Antibody Fv variants against a Coprococcus DUF551 domain-containing protein

Target, the DUF551 domain-containing protein: MSNGWIPTTERLPDQREFIESYVQSAYAAEFLVTIEGADKATTLYYSQTGVWFDEQREPYKVVAWMPLPERYKG

Starting Fv: VH: EVQLVESGAEVKKPGSSVKVSCKASGYDFIRDAMHWVRQAPGQGLEWMGGIFPLLGAAYYAQKFQGRVTITADESTSTAYMELSSLRSEDTAVYYCARLEFNTPGHLSVWGQGTTVTVSS VL: QSALTQPASVSGSLGQSVTISCTGTSSDIRYMFRVSWYQQHPGKAPNLMIYEDKRPSGVSNRFSGSKSGNTASLTISGLQAEDEADYYCSSSDVDVGLVFGGGTKLTVL

Co-folded model of the target and the binder:
């Protein structure tokens, strides 16, 4: 099992995943990602044309992604 | 068998508007985005914008912001592009094209093009 | 003023290979994402030939795409007369959306 990580070389988010993770203020979806060469996972936005980017609109090369976990409800 | 069929050629006066339709068949219309690209005579391709029909959200190239409206009608599987305040430099062939969501960034199927002539 | 630079024209002889380049400028396109190539014959709509390094169904294996840094390349081997056409690259960008290169006219000699 891949621990829920999806390599970008295998597939990218589909329409349903995009809509379920859509952030209205960003006009983009948000996912947990592994950026190429990074030591730690982080989050990025994913645009309608397939570009991964941060809050400063800086683009990144992403090697894997997954949906964000449900927020803590305790 | 995916097909995009555009509406017929238009001749328009400066200052008027044109609305081009693009009827899709052979795929689930709301699954993918519909983009619009134009080509002036003897010139290259120019991206205008697109729409994601399921969200109903359209997005536009900055050059066209304020003059272009892109819409979609799920019930007829038809996308529309309306360009207002026409000028002679808007004379071009207008293409609709399907952008596949699961392999984004490429326009997999193109309509035949709609010639819009703006005579001054 | 395209943000993607292509040579205006290239030529090659029947049976040979040609490569068409597409380079993002550092001022407008910092990274090229989702690069695609389109072929357009006179009076016709463009056709998708390559997306990233893949060919759509029905596209000859004479066409291939690659990318190194901020330059993408379309290579056409075994040139045939019907390859004579205009070729456009495209890229996705956060700030400008979908961007096309200026186009390259391929002449087959």
């Amino acid at each position: 099992m891949s621990n829920g990580w999806i390599p970008t070389t295998e597939r990218l988010p589909d329409q349903r995943e995009f809509i379920e993770s859509y952030v209205q203020s960003a006009y983009a979806a948000e996912f947990l990602v592994t950026i190429e060469g990074a030591d730690k996972a982080t989050t990025l936005y994913y645009s309608q044309t397939g570009v991964w980017f941060d809050e400063q609109r800086e683009p990144y090369k992403v090697v894997a992604w997954m949906p964000l976990p449900e927020r803590y409800k305790g | 068998e995916v097909q995009l069929v555009e509406s017929g050629a238009e001749v328009k006066k400066p200052g008027s508007s044109v609305k081009v339709s693009c009827k899709a068949s052979g795929y689930d219309f709301i699954r993918d985005a519909m983009h619009w690209v134009r080509q002036a005579p003897g010139q290259g391709l120019e991206w205008m914008g697109g729409i994601f029909p399921l969200l109903g959200a359209a997005y536009y190239a900055q050059k066209f912001q304020g003059r272009v409206t892109i819409t979609a009608d799920e019930s007829t599987s038809t996308a529309y592009m309306e360009l207002s305040s026409l000028r002679s430099e808007d004379t071009a062939v207008y293409y609709c094209a399907r952008l596949e969501f699961n392999t984004p960034g490429h326009l997999s199927v193109w309509g035949q093009g709609t010639t819009v002539t703006v005579s001054s | 003023q395209s943000a993607l630079t292509q040579p205006a024209s290239v030529s090659g002889s029947l049976g040979q290979s040609v490569t068409i380049s597409c380079t993002g400028t550092s001022s407008d396109i910092r990274y090229m994402f989702r690069v695609s190539w389109y072929q357009q014959h006179p009076g016709k709509a463009p056709n998708l030939m390559i997306y990233e390094d893949k060919r759509p169904s029905g596209v000859s294996n004479r066409f291939s795409g690659s990318k190194s840094g901020n330059t993408a390349s379309l290579t056409i081997s075994g040139l045939q007369a019907e390859d004579e056409a205009d070729y456009y690259c495209s890229s996705s960008d956060v700030d400008v959306g979908l961007v096309f290169g200026g186009g390259t006219k391929l002449t087959v000699l």

The site combined helical target residues (Q15, F18, I19) with strands and loops running from Y46 to P59. At the start, VH covered the helical part and reached Q48 to G50, while VL lay mainly over T49 to P59. Binder residues always carry VH or VL here, and unprefixed residues belong to the target. Numbering is sequential along each chain and follows no antibody scheme. All structures and binding effects were computed, so experiments might show something different.

1. The VH A57H mutation seemed to do nothing for predicted binding. In CDR-H2, alanine had only grazed Q48, and histidine only grazed Y22 and Y27, so the larger side chain found no firm partner.

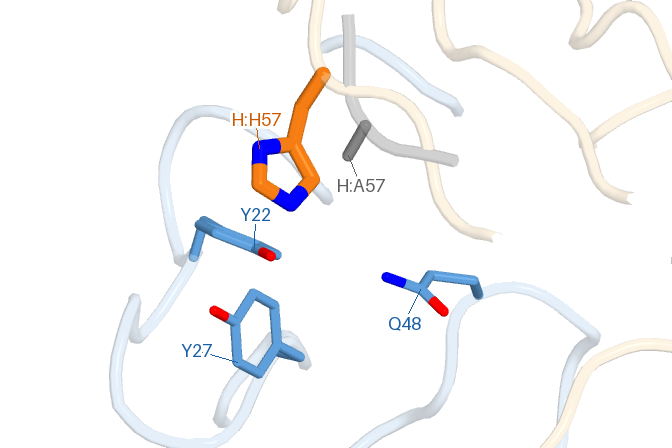
VH A57H with target Y22, Y27 and Q48, showing the old side chain in gray, the new one in orange and target residues in blue. In every panel, a dashed line is a polar contact in that particular model; the description keeps to bonds found in a majority of the models.

2. Introducing VL Y31I left the modelled affinity about unchanged. Isoleucine rested against P59 as the CDR-L1 tyrosine had, suggesting that this contact needed no aromatic ring.

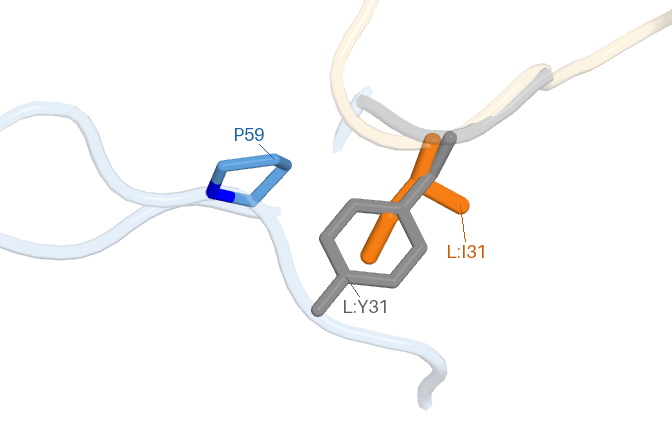
VL Y31I with target P59.

3. The predicted effect of VL D95S on binding was neutral. The CDR-L3 aspartate had formed a salt bridge with R57, whereas serine made no lasting contact, and VL R34 gained packing against G50. Surface salt bridges often contribute little because water solvates the separated charges well, which may have applied here.

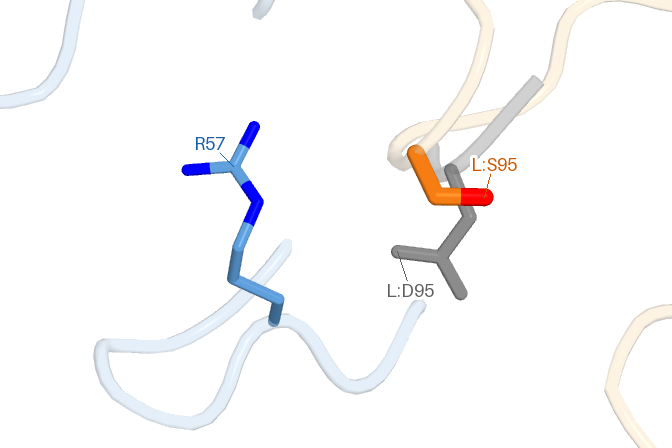
VL D95S with target R57.

4. VL Y31V was expected to make binding neither stronger nor weaker. The short valine lost the contact with P59, while VL R34 again settled against G50. Packing on the proline from this position therefore appeared dispensable.

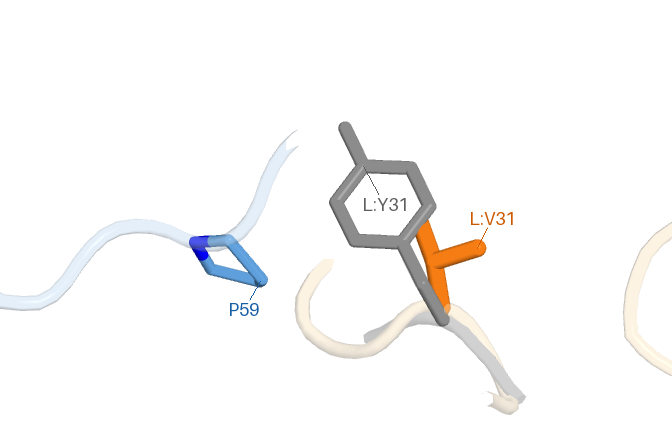
VL Y31V with target P59.

5. The VH Y59S mutation seemed to make little difference to computed binding. The CDR-H2 tyrosine had leaned on Q48, and serine kept no steady contact, implying that the ring had added little.

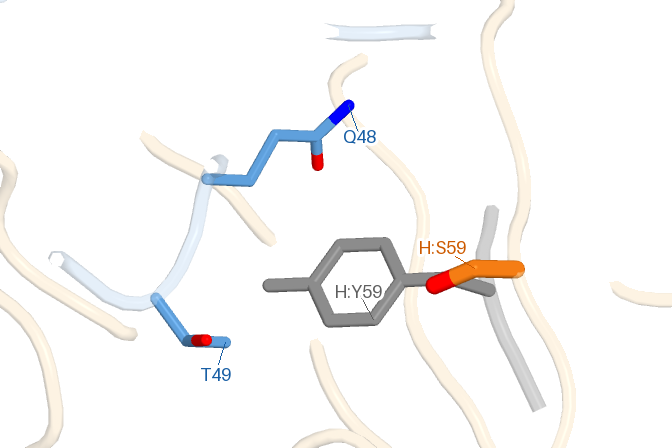
VH Y59S with target Q48 and T49.

6. Introducing VL S92R decreased the predicted affinity. This CDR-L3 serine had nestled against T49 and hydrogen-bonded to its backbone. Arginine may have been too large for so close an approach, but the variant could not be placed reliably, leaving its contacts unknown.

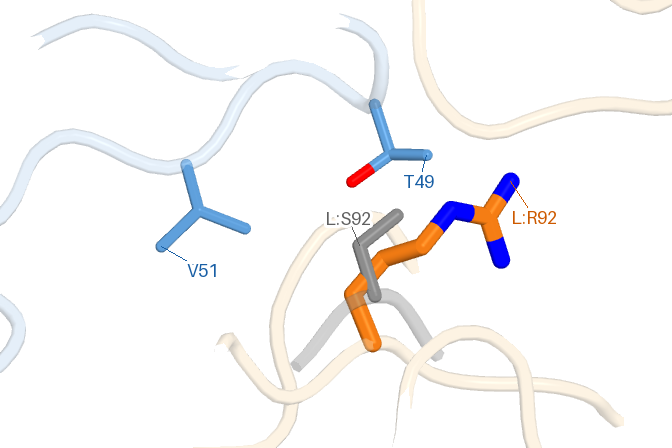
VL S92R with target T49 and V51.

7. The computed effect of VL Y31H on binding was favorable, and this variant replaced the start as the best design so far. Histidine gave up the packing against P59 and made no stable contact in return. Valine had lost the same packing without benefit, so the contacts did not explain the gain.

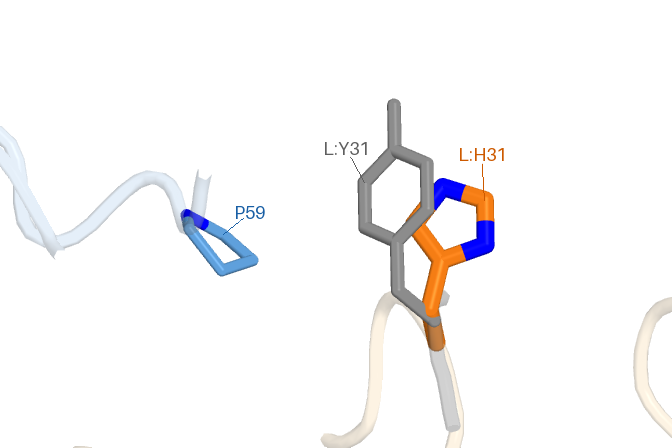
VL Y31H with target P59.

8. VH N102Y was expected to make binding weaker than in the best design so far. The CDR-H3 asparagine had lightly brushed P13, D14 and Q15. Tyrosine packed against D14, while VL R30 lost contact with P59. A bulky ring may have suited this largely polar stretch less well than a small amide.

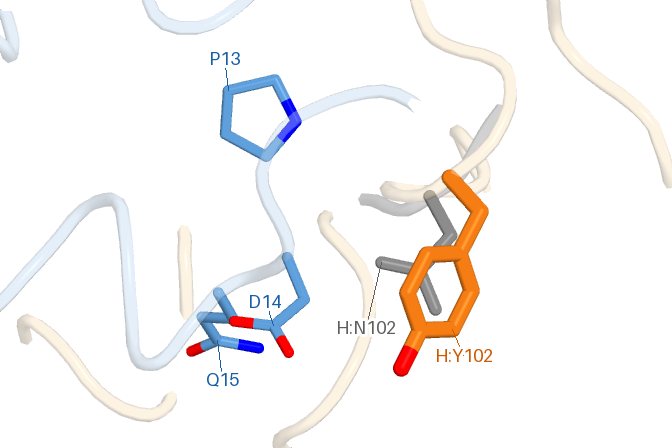
VH N102Y with target P13, D14 and Q15.

9. The VH F52V mutation seemed neither to help nor to hurt predicted binding. The CDR-H2 phenylalanine had covered Q15, F18 and I19, and valine retained only I19. VH R31 traded its backbone hydrogen bond to Q15 for packing on I19, VH A57 met Y27, VH F101 met Q48, and VL R30 left P59. The new contacts may have offset the losses.

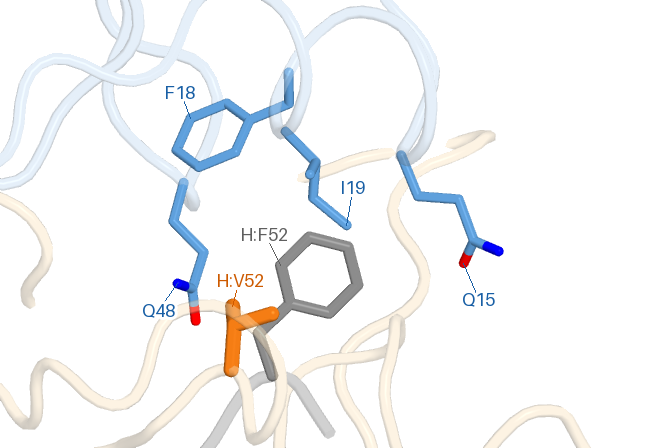
VH F52V with target Q15, F18, I19 and Q48.

10. Introducing VH A58P left the computed affinity much as it was. Neither residue engaged the target, and CDR-H2 apparently tolerated proline's restricted backbone here.

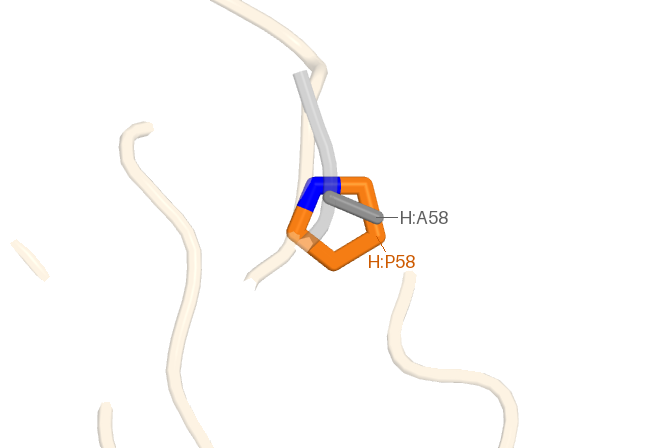
VH A58P, with no target residue near enough to be drawn.

11. The modelled effect of VH L54I on binding was negligible. Both isomers lay against I19, consistent with a hydrophobic CDR-H2 contact that accepted either shape. Added packing of VH R31 on I19, VH A57 on Y27 and VH F101 on Q48 brought no evident benefit.

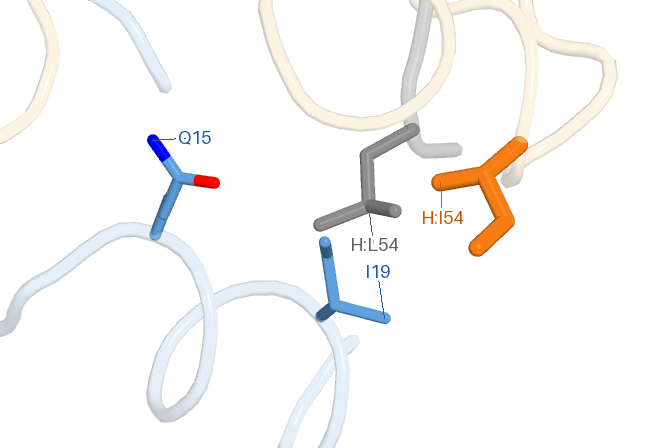
VH L54I with target Q15 and I19.

12. There was reason to expect that VL V94W weakened binding. The CDR-L3 valine had fitted against V51, F53 and R57, with a backbone hydrogen bond to R57. Tryptophan kept only the packing on R57, probably because it was too large for the space. Elsewhere, VH P104 left L12, and new contacts of VH F101 with Q48 and VL V96 with Y27 did not compensate.

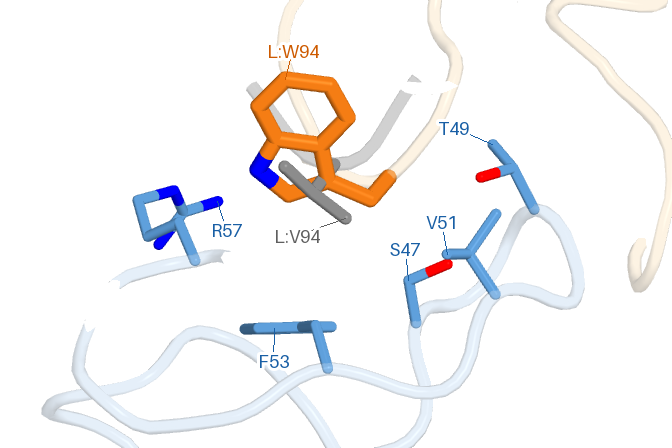
VL V94W with target S47, T49, V51, F53 and R57.

13. The VL F33Y mutation seemed to hurt predicted binding. The CDR-L1 phenylalanine had rested on V51 and P59. Tyrosine kept V51 and hydrogen-bonded to the backbone of Y60, but lost P59. A hydroxyl must shed water to form such a bond, so the exchange may not have repaid the lost packing.

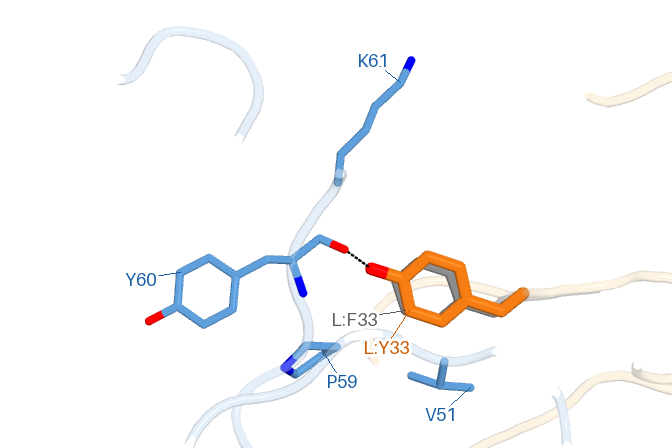
VL F33Y with target V51, P59, Y60 and K61.

14. Introducing VH A33N increased the modelled affinity, and it joined VL Y31H in the best design so far. The CDR-H1 alanine had had no steady partner, whereas asparagine hydrogen-bonded to Q48. Amides can both donate and accept hydrogen bonds, and this pairing plausibly outweighed the loss of VL R30 packing on P59.

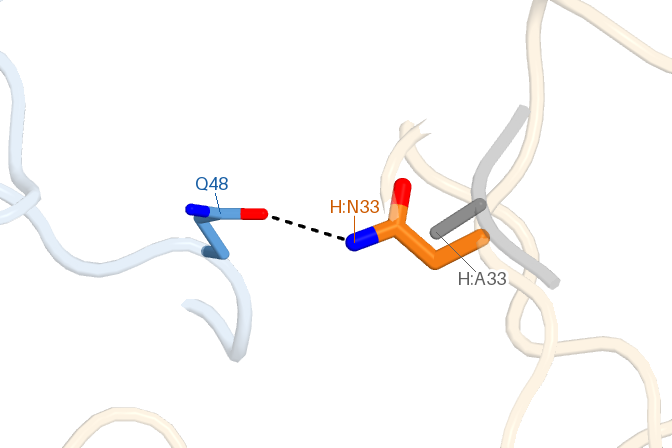
VH A33N with target Q48.

15. The predicted effect of VL R34T on binding was strongly unfavorable. The CDR-L1 arginine had lain against G50 and hydrogen-bonded to its backbone, while threonine scarcely reached V51. Packing was also lost between VH F52 and Q15, VH Y59 and Q48, and VH P104 and L12. VH F101 gained Q48, and VH N102 bonded to Y46 and the P13 backbone, without rescuing the design. Arginine's long reach to the target backbone had probably anchored the interface.

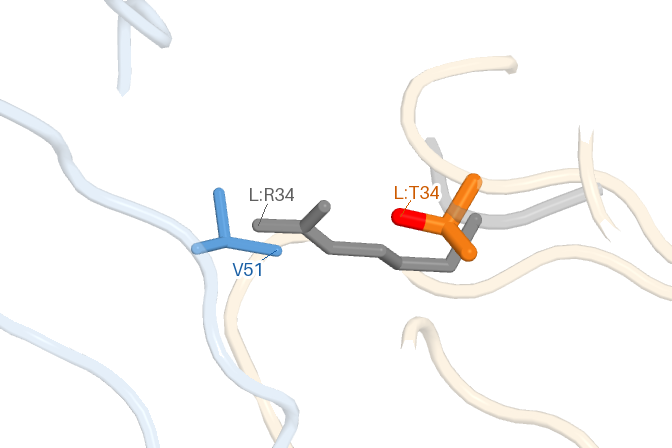
VL R34T with target V51, the old binder laid onto the new pose.

16. VL G97R was expected to make binding stronger, and it was carried into the best design so far. The CDR-L3 glycine had skimmed T49. Arginine held no steady target contact, but the pose shifted. VH N102 gained hydrogen bonds to Y46 and the P13 backbone, and VH F101 packed against Q48, while VH Y59 left Q48 and VH P104 left L12 and T49. The benefit was probably indirect, though the same gains had accompanied VL R34T and so were an incomplete explanation.

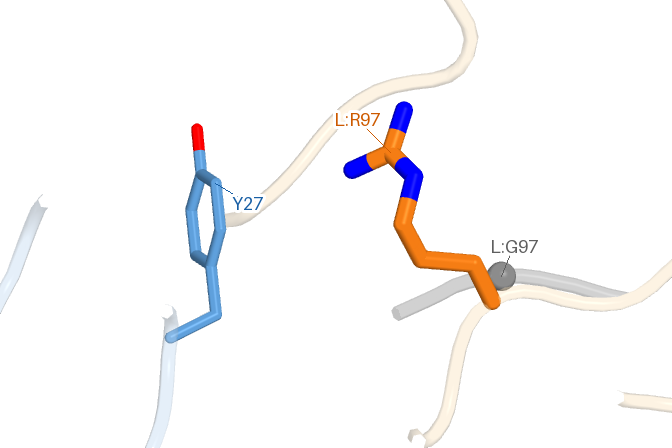
VL G97R with target Y27, the old binder laid onto the new pose.

17. The VL V96S mutation seemed to hurt computed binding. In CDR-L3, valine had pressed against Q48, whereas serine made only glancing contact with Q48 and T49. The branched nonpolar side chain probably supplied packing that serine could not.

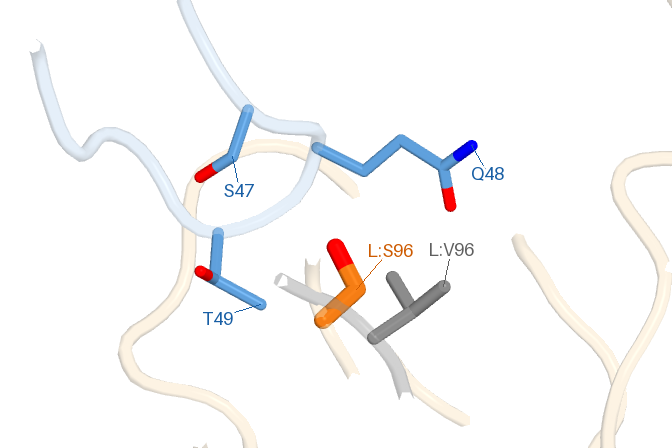
VL V96S with target S47, Q48 and T49.

18. Introducing VH G105S decreased the predicted affinity. Both residues made only marginal contact with T49, but VL H31 lost a hydrogen bond to E58 that it had acquired by this stage. Glycine may have allowed a CDR-H3 shape that serine disfavored, although the local contacts did not reveal a cause.

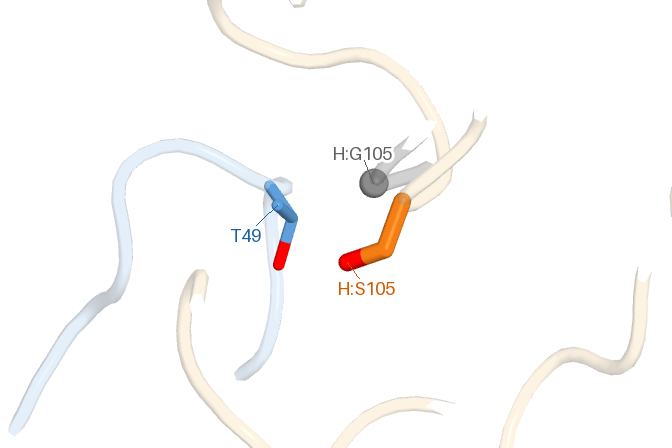
VH G105S with target T49.

The best design overall was VH A33N + VL Y31H + VL G97R. It was predicted to bind far better than the start, and its interface was modelled with moderate confidence.

Final Fv: VH: EVQLVESGAEVKKPGSSVKVSCKASGYDFIRDNMHWVRQAPGQGLEWMGGIFPLLGAAYYAQKFQGRVTITADESTSTAYMELSSLRSEDTAVYYCARLEFNTPGHLSVWGQGTTVTVSS VL: QSALTQPASVSGSLGQSVTISCTGTSSDIRHMFRVSWYQQHPGKAPNLMIYEDKRPSGVSNRFSGSKSGNTASLTISGLQAEDEADYYCSSSDVDVRLVFGGGTKLTVL

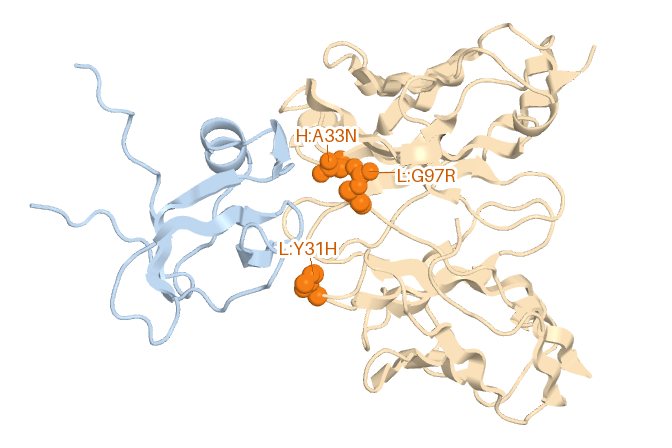
The whole final complex, with the target in pale blue, the binder in pale orange and side chains that differ from the start as orange spheres.

On the helical part of this target, the predictions favored hydrophobic cover, supplied around Q15, F18 and I19 by VH F52, VH L54, VH L55 and VH F101. The fit appeared forgiving where tested, since VH F52V and VH L54I were tolerated. Around Y46 and Q48, they favored compact amides at VH N33 and VH N102, supported by nonpolar packing from VL V96.

From T49 to P59, the predictions favored a long hydrogen-bond donor at VL R34, which bonded to T49 in the final pose, and a compact hydrophobic side chain at VL V94, against V51, F53 and R57. VL M32 covered V51 and P59. VL D93 and VL D95 paired with R57, although VL D95 had been dispensable in the starting design. VL H31, which ended beside R57 and E58, and VL R97 were also preferred, for less certain reasons.

Above all, the predictions argued against shortening VL R34 to threonine. They also disfavored bulky replacements for VL S92, VL V94 and VH N102, a hydroxyl on VL F33, and serine in place of VL V96 or VH G105.